The target is the tRNA threonylcarbamoyladenosine biosynthesis protein TsaE.

Target sequence: MTSVKNEIDMKALGERIGQTLRGGEVIELVGDVGAGKTTLVKGIGVGLGVGDDIQSPSFTISRIYDGRDGLQLHHYDFYRLSDAGVMSFELAESVGSGNGVTVVEWADTVRGILPADCVRISIQYTPQGDGRIVTVDAQGTDSHIAEVVV

Starting minibinder sequence: PPPMTRRQAADVIEFIESQGREVGREVLARHGVRLRVEASNEDGKVLVKAFFTKPDGRKQGMSVLIPNMEALPDKFRKMIAEIRREAQ

All structures and binding effects described here are computed, and none has been measured.

The first variant, G61S in the binder's third strand, is computed to be favorable and becomes the template for the next swap. Ser61 keeps the backbone hydrogen bond that glycine makes with target Ile64. Nearby, binder Ser63 trades a hydrogen bond to the backbone of target Ser62 for one to target Glu90. Serine is less flexible than glycine and may steady the strand where it pairs with the target.

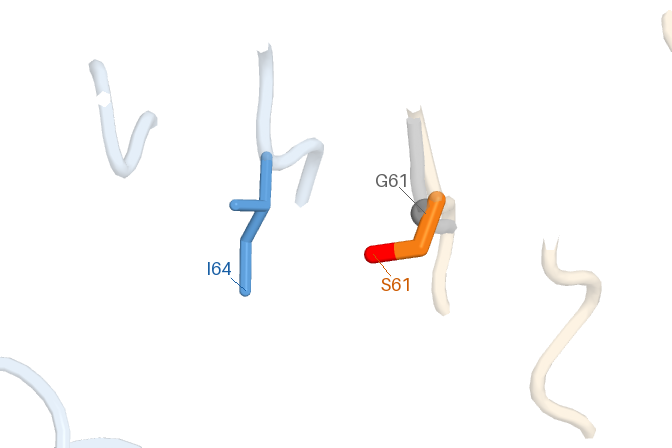
G61S beside target Ile64, with the old side chain in gray, the new one in orange and the target in blue. Each close-up shows one of several predicted models, with close polar atoms joined by dashes; the discussion ignores those that don't recur across predictions.

M62E, at the next position along the strand, is disfavored by the calculation. Binder Met62 only grazes target Thr60, Ser62 and Arg63, whereas glutamate lies against Arg63 and forms a salt bridge with it. Binder Glu82, however, loses its packing against that arginine, so the new acid may be competing for a partner that is already engaged.

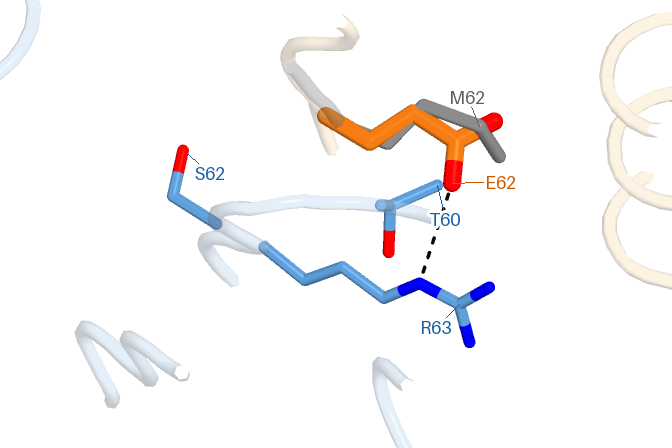
M62E with target Thr60, Ser62 and Arg63.

M62F is favored by the calculation and joins the template. The phenylalanine ring rests on target Thr60 and Arg63, which methionine scarcely reaches. Binder Ser63 switches back from target Glu90 to the Ser62 backbone, and binder Arg58 loses its salt bridge to target Asp52. Fuller packing by a broad, rigid ring probably outweighs that loss.

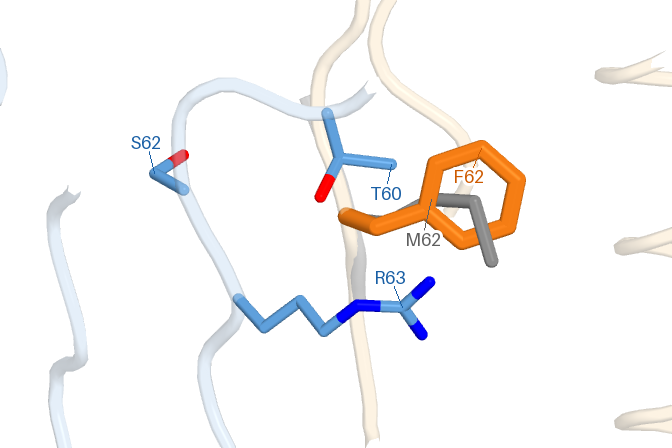
M62F with target Thr60, Ser62 and Arg63.

Together, E42H and K59P are computed to be strongly unfavorable. In the binder's first strand, His42 contacts target Val86 as glutamate does. In the third, Pro59 touches target Asp66 but loses the backbone hydrogen bonds that Lys59 makes with it. Proline has no amide hydrogen to donate, so broken strand pairing is the likely cause, although the swaps are not tested separately.

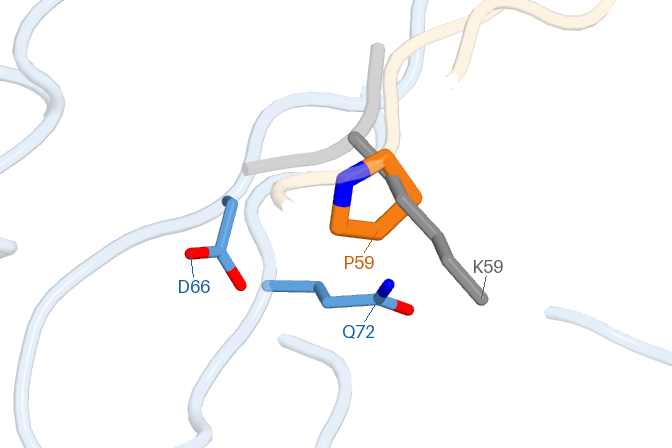
K59P near target Asp66 and Gln72.

The calculation disfavors K78F, in the binder's second helix. Lys78 lies against target Phe59, and the new ring extends that contact to target Ser58 and Thr60. Meanwhile, binder Val64 and Glu82 lose their hold on Phe59. The larger group seems to win its contacts by displacing its neighbors, and the template keeps lysine.

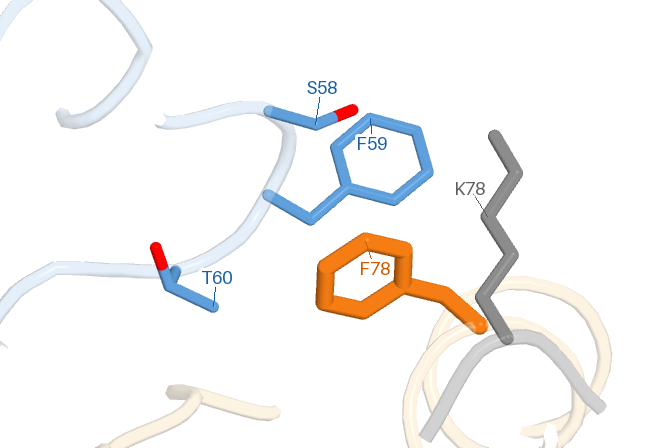
K78F with target Ser58, Phe59 and Thr60.

Farther along that helix, E86S is computed to be neutral and is not kept. Serine is too short to do more than brush target Arg63, and the Glu86 salt bridge disappears. Binder Gln60 picks up a hydrogen bond to the arginine, which, with the remaining bridge from binder Glu82, may compensate.

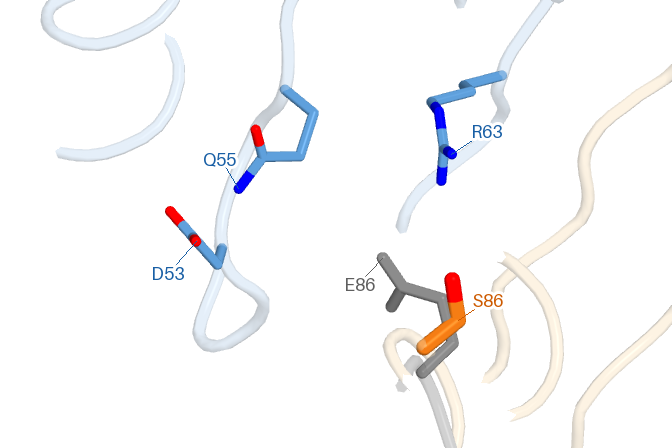
E86S with target Asp53, Gln55 and Arg63.

The K59I variant is computed to be unfavorable. Isoleucine preserves the backbone hydrogen bonds to target Asp66, and binder Arg58 even regains its salt bridge to target Asp52, so the contacts do not explain the result. Lysine, which stays in the template, may suit these acidic surroundings better than a bulky nonpolar group.

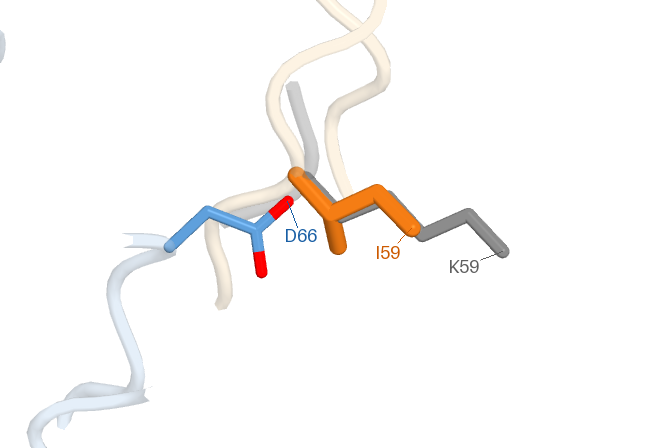
K59I beside target Asp66.

Combining S61W with K78W gives a variant disfavored by the calculation. Trp61 keeps the backbone bond to target Ile64 and presses against target Ser62, Ile64, Tyr76, Met87 and Glu90, while Trp78 stays on target Phe59. The binder shifts, however. Its Lys49 and Arg58 find new contacts, but Lys59 loses its backbone bonds to target Asp66 and Gln60 leaves target Tyr65. Making room for the added bulk appears to pry open one end of the strand pairing.

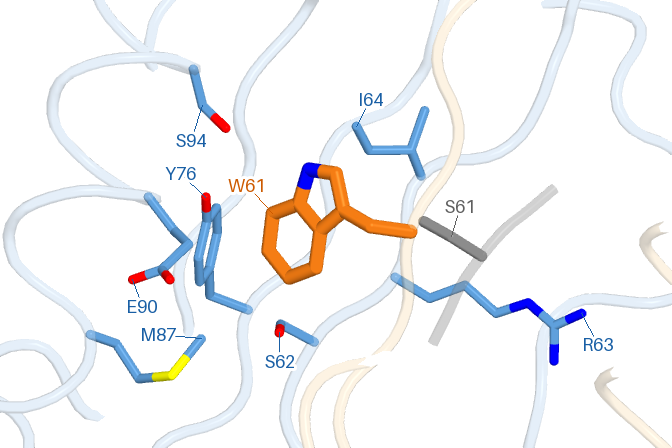
S61W among target Ser62, Ile64, Tyr76, Met87 and Glu90.

The pair S63T and K75L is computed to be favorable, and both swaps enter the template. Thr63 retains the backbone pairing with target Ile61 and Ser62 and a hydrogen bond to the Ser62 side chain. It gives up serine's additional bond to the Ser62 backbone but gains contact with target Met87. In the second helix, Leu75 settles on target Phe59, which Lys75 hardly reaches, while binder Val64 moves off target Thr60. Each swap adds nonpolar contact, and either or both could account for the gain.

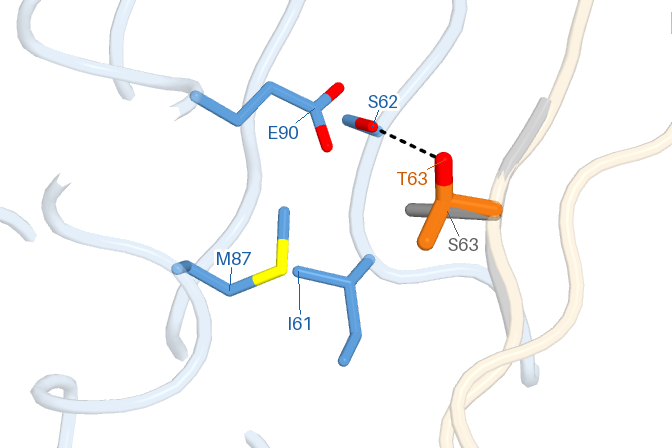
S63T with target Ile61, Ser62, Met87 and Glu90.

R58D, a charge reversal in the third strand, is disfavored by the calculation. In the current template, Arg58 forms a salt bridge with target Asp53. Aspartate forfeits it and sits close to target Asp66, while binder Glu86 ends up near target Asp52. Repulsion from this acidic patch is the probable explanation.

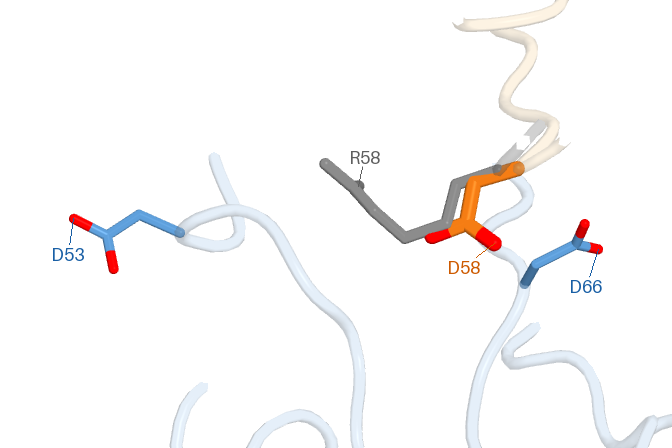
R58D with target Asp53 and Asp66.

V64S, also in the third strand, is computed to be unfavorable. Serine still touches target Phe59 and adds a hydrogen bond to its backbone, but binder Leu47 and Leu65 lose contact with target Met87 and Val86, respectively. Valine's branched side chain suits a strand and may hold the sheet in position for that packing.

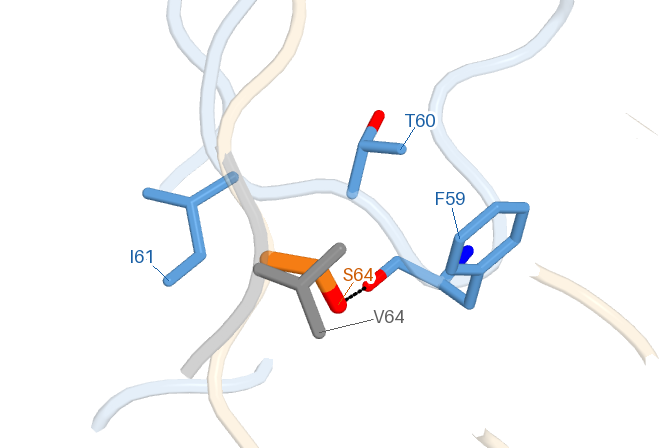
V64S with target Phe59, Thr60 and Ile61.

The T63K swap is disfavored by the calculation. Backbone pairing with target Ile61 and Ser62 survives, but threonine's side-chain hydrogen bond to Ser62 and its contact with target Met87 are gone. Lysine reaches target Glu90 without forming a salt bridge. A short hydroxyl-bearing residue seems to fit here better than a long charged one.

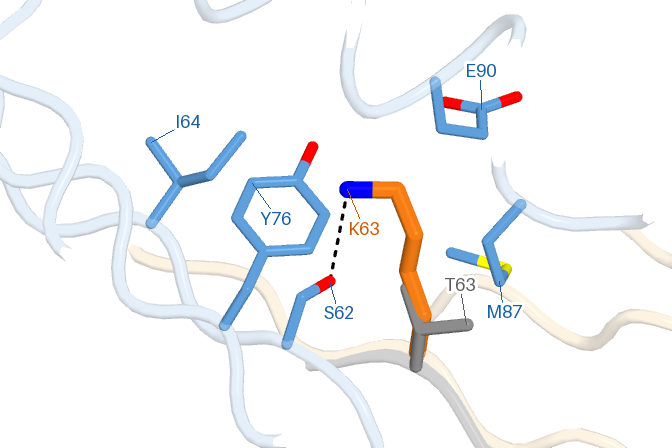
T63K among target Ser62, Ile64, Tyr76, Met87 and Glu90.

A variant carrying F62I and E82Q is computed to be strongly unfavorable. Ile62 touches target Arg63 but lacks the ring's contact with target Thr60, which binder Val64 now meets. Gln82 lies against target Pro57 and Phe59, having lost glutamate's packing and salt bridge with Arg63. Losing aromatic surface and charge pairing around the same arginine may explain the size of the effect, but the share of each swap is unknown.

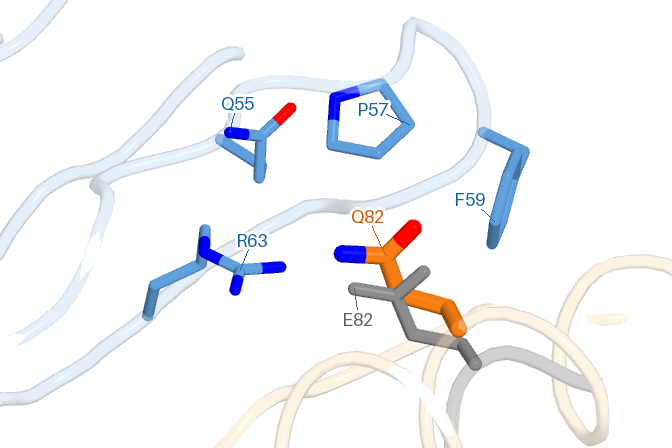
E82Q with target Gln55, Pro57, Phe59 and Arg63.

The calculation disfavors L65F combined with M79F. Binder Leu65, in the third strand, sits against target Ile61 and Val86, whereas phenylalanine keeps Ile61 and exchanges Val86 for Leu81. Position 79, in the second helix, only skims target Phe59 with either side chain. The visible change is therefore at position 65, though an effect of Phe79 within the binder cannot be excluded.

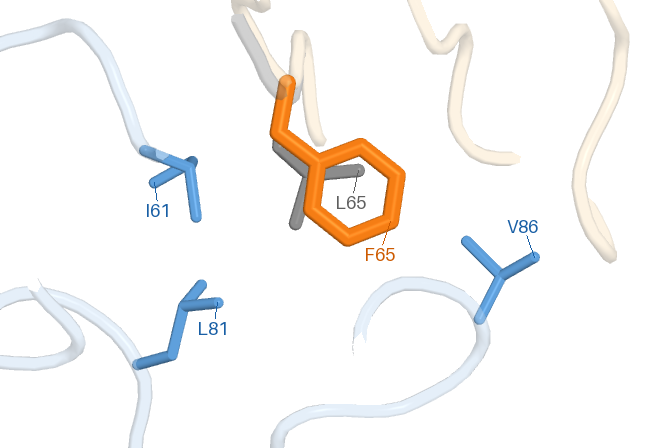
L65F with target Ile61, Leu81 and Val86.

E42L with K59G is computed to make little difference, and the template stays as it is. Leu42 maintains the contact with target Val86, and Gly59 keeps the backbone bonds to target Asp66, which need no side chain. Binder Leu47 gains contact with target Glu90, and binder Gln60 bonds to target Arg63. These gains may offset the packing lost by binder Thr63 on target Met87 and by binder Leu65 on Val86.

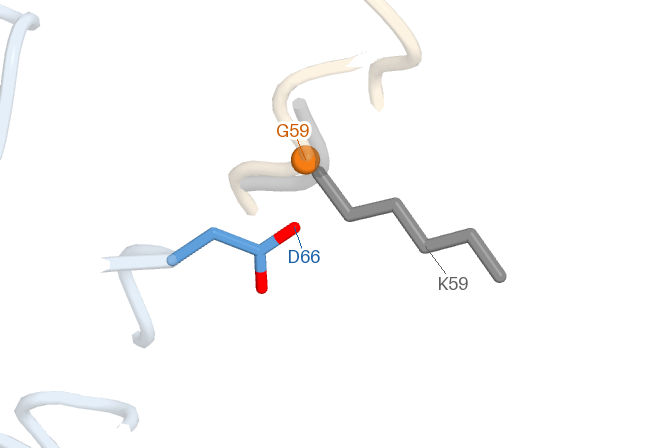
K59G beside target Asp66.

On its own, L65Y is computed to be unfavorable. Like phenylalanine, tyrosine contacts target Ile61 and Leu81 and gives up Val86. The shared pattern suggests that leucine's compact, branched shape fits this nonpolar patch better than a flat ring does.

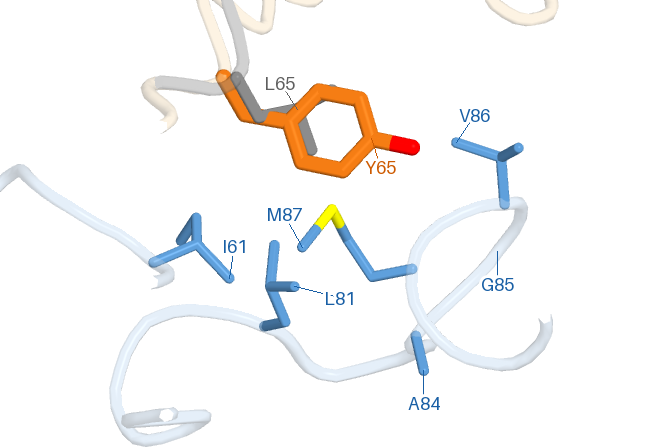
L65Y among target Ile61, Leu81, Val86 and Met87.

The calculation is indifferent to E42N paired with L47I, and neither is carried forward. Asn42 still lies against target Val86. In the binder's second strand, Ile47 contacts Val86 in place of leucine's partner, target Met87, and binder Leu65 adds a contact with target Leu81. Packing appears to be redistributed over the same patch with no net benefit.

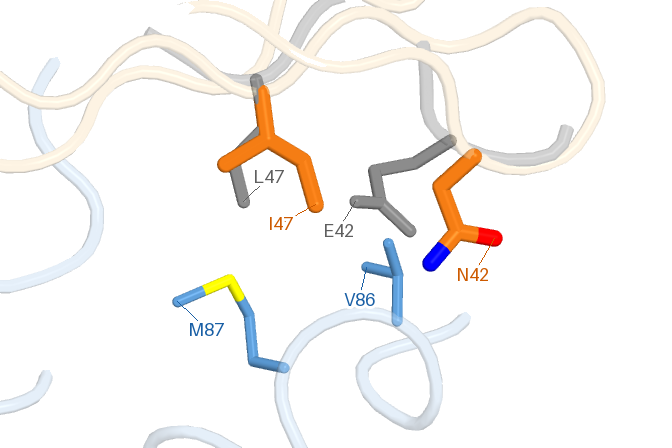
L47I and E42N with target Val86 and Met87.

F62E is disfavored by the calculation. Glutamate touches target Arg63 and forms a salt bridge with it, but the ring's contact with target Thr60 is lost, and binder Leu47 comes away from target Met87. As with M62E, an added charge pair does not improve the design, which suggests that nonpolar packing matters more at this position.

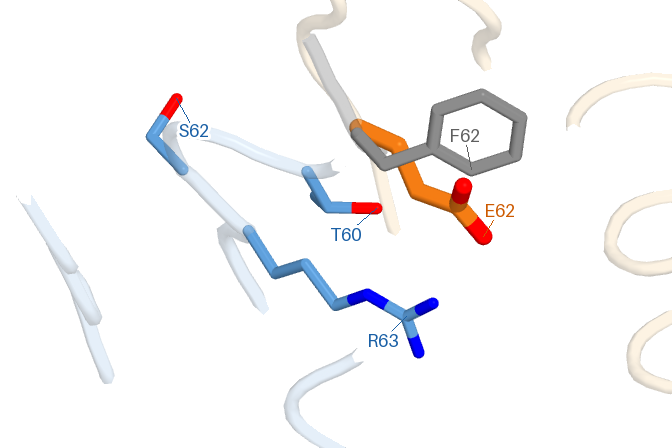
F62E with target Thr60, Ser62 and Arg63.

The best design overall carries G61S, M62F, S63T and K75L. The calculation strongly favors it over the start, and its interface is predicted with confidence.

Final sequence: PPPMTRRQAADVIEFIESQGREVGREVLARHGVRLRVEASNEDGKVLVKAFFTKPDGRKQSFTVLIPNMEALPDLFRKMIAEIRREAQ

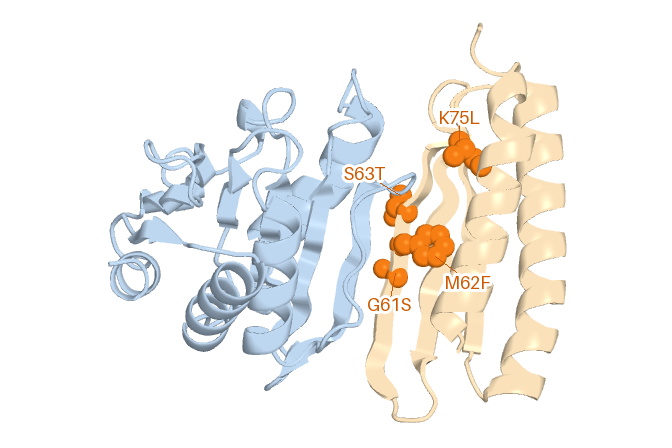
The whole final complex, with the target in pale blue, the binder in pale orange and the side chains that differ from the start as orange spheres.

The predictions favor a binder whose third strand pairs, through the backbone of positions 59, 61 and 63, with target Asp66, Ile64, Ser62 and Ile61. Along that strand they prefer serine at 61, phenylalanine at 62 against target Thr60 and Arg63, valine at 64 against target Phe59, and leucine at 65 against target Ile61 and Val86. Threonine at 63 and leucine at 75, favored as a pair, add packing on target Met87 and Phe59. Among charged residues, the preferred design keeps Arg58 and Lys59 near the target's aspartates, Lys78 along Phe59 and Glu82 beside Arg63. Binder positions 42, 47 and 86 appear more tolerant.

The predictions argue against an acid at binder position 58 or 62, isoleucine at 59, lysine at 63, serine at 64 and aromatic rings at 65 or 78. Proline at 59 and tryptophan at 61 are also suspect, although each is tested only alongside another swap. Against this target, a new contact is most likely to improve predicted binding when it leaves the strand pairing and most of the neighboring packing intact.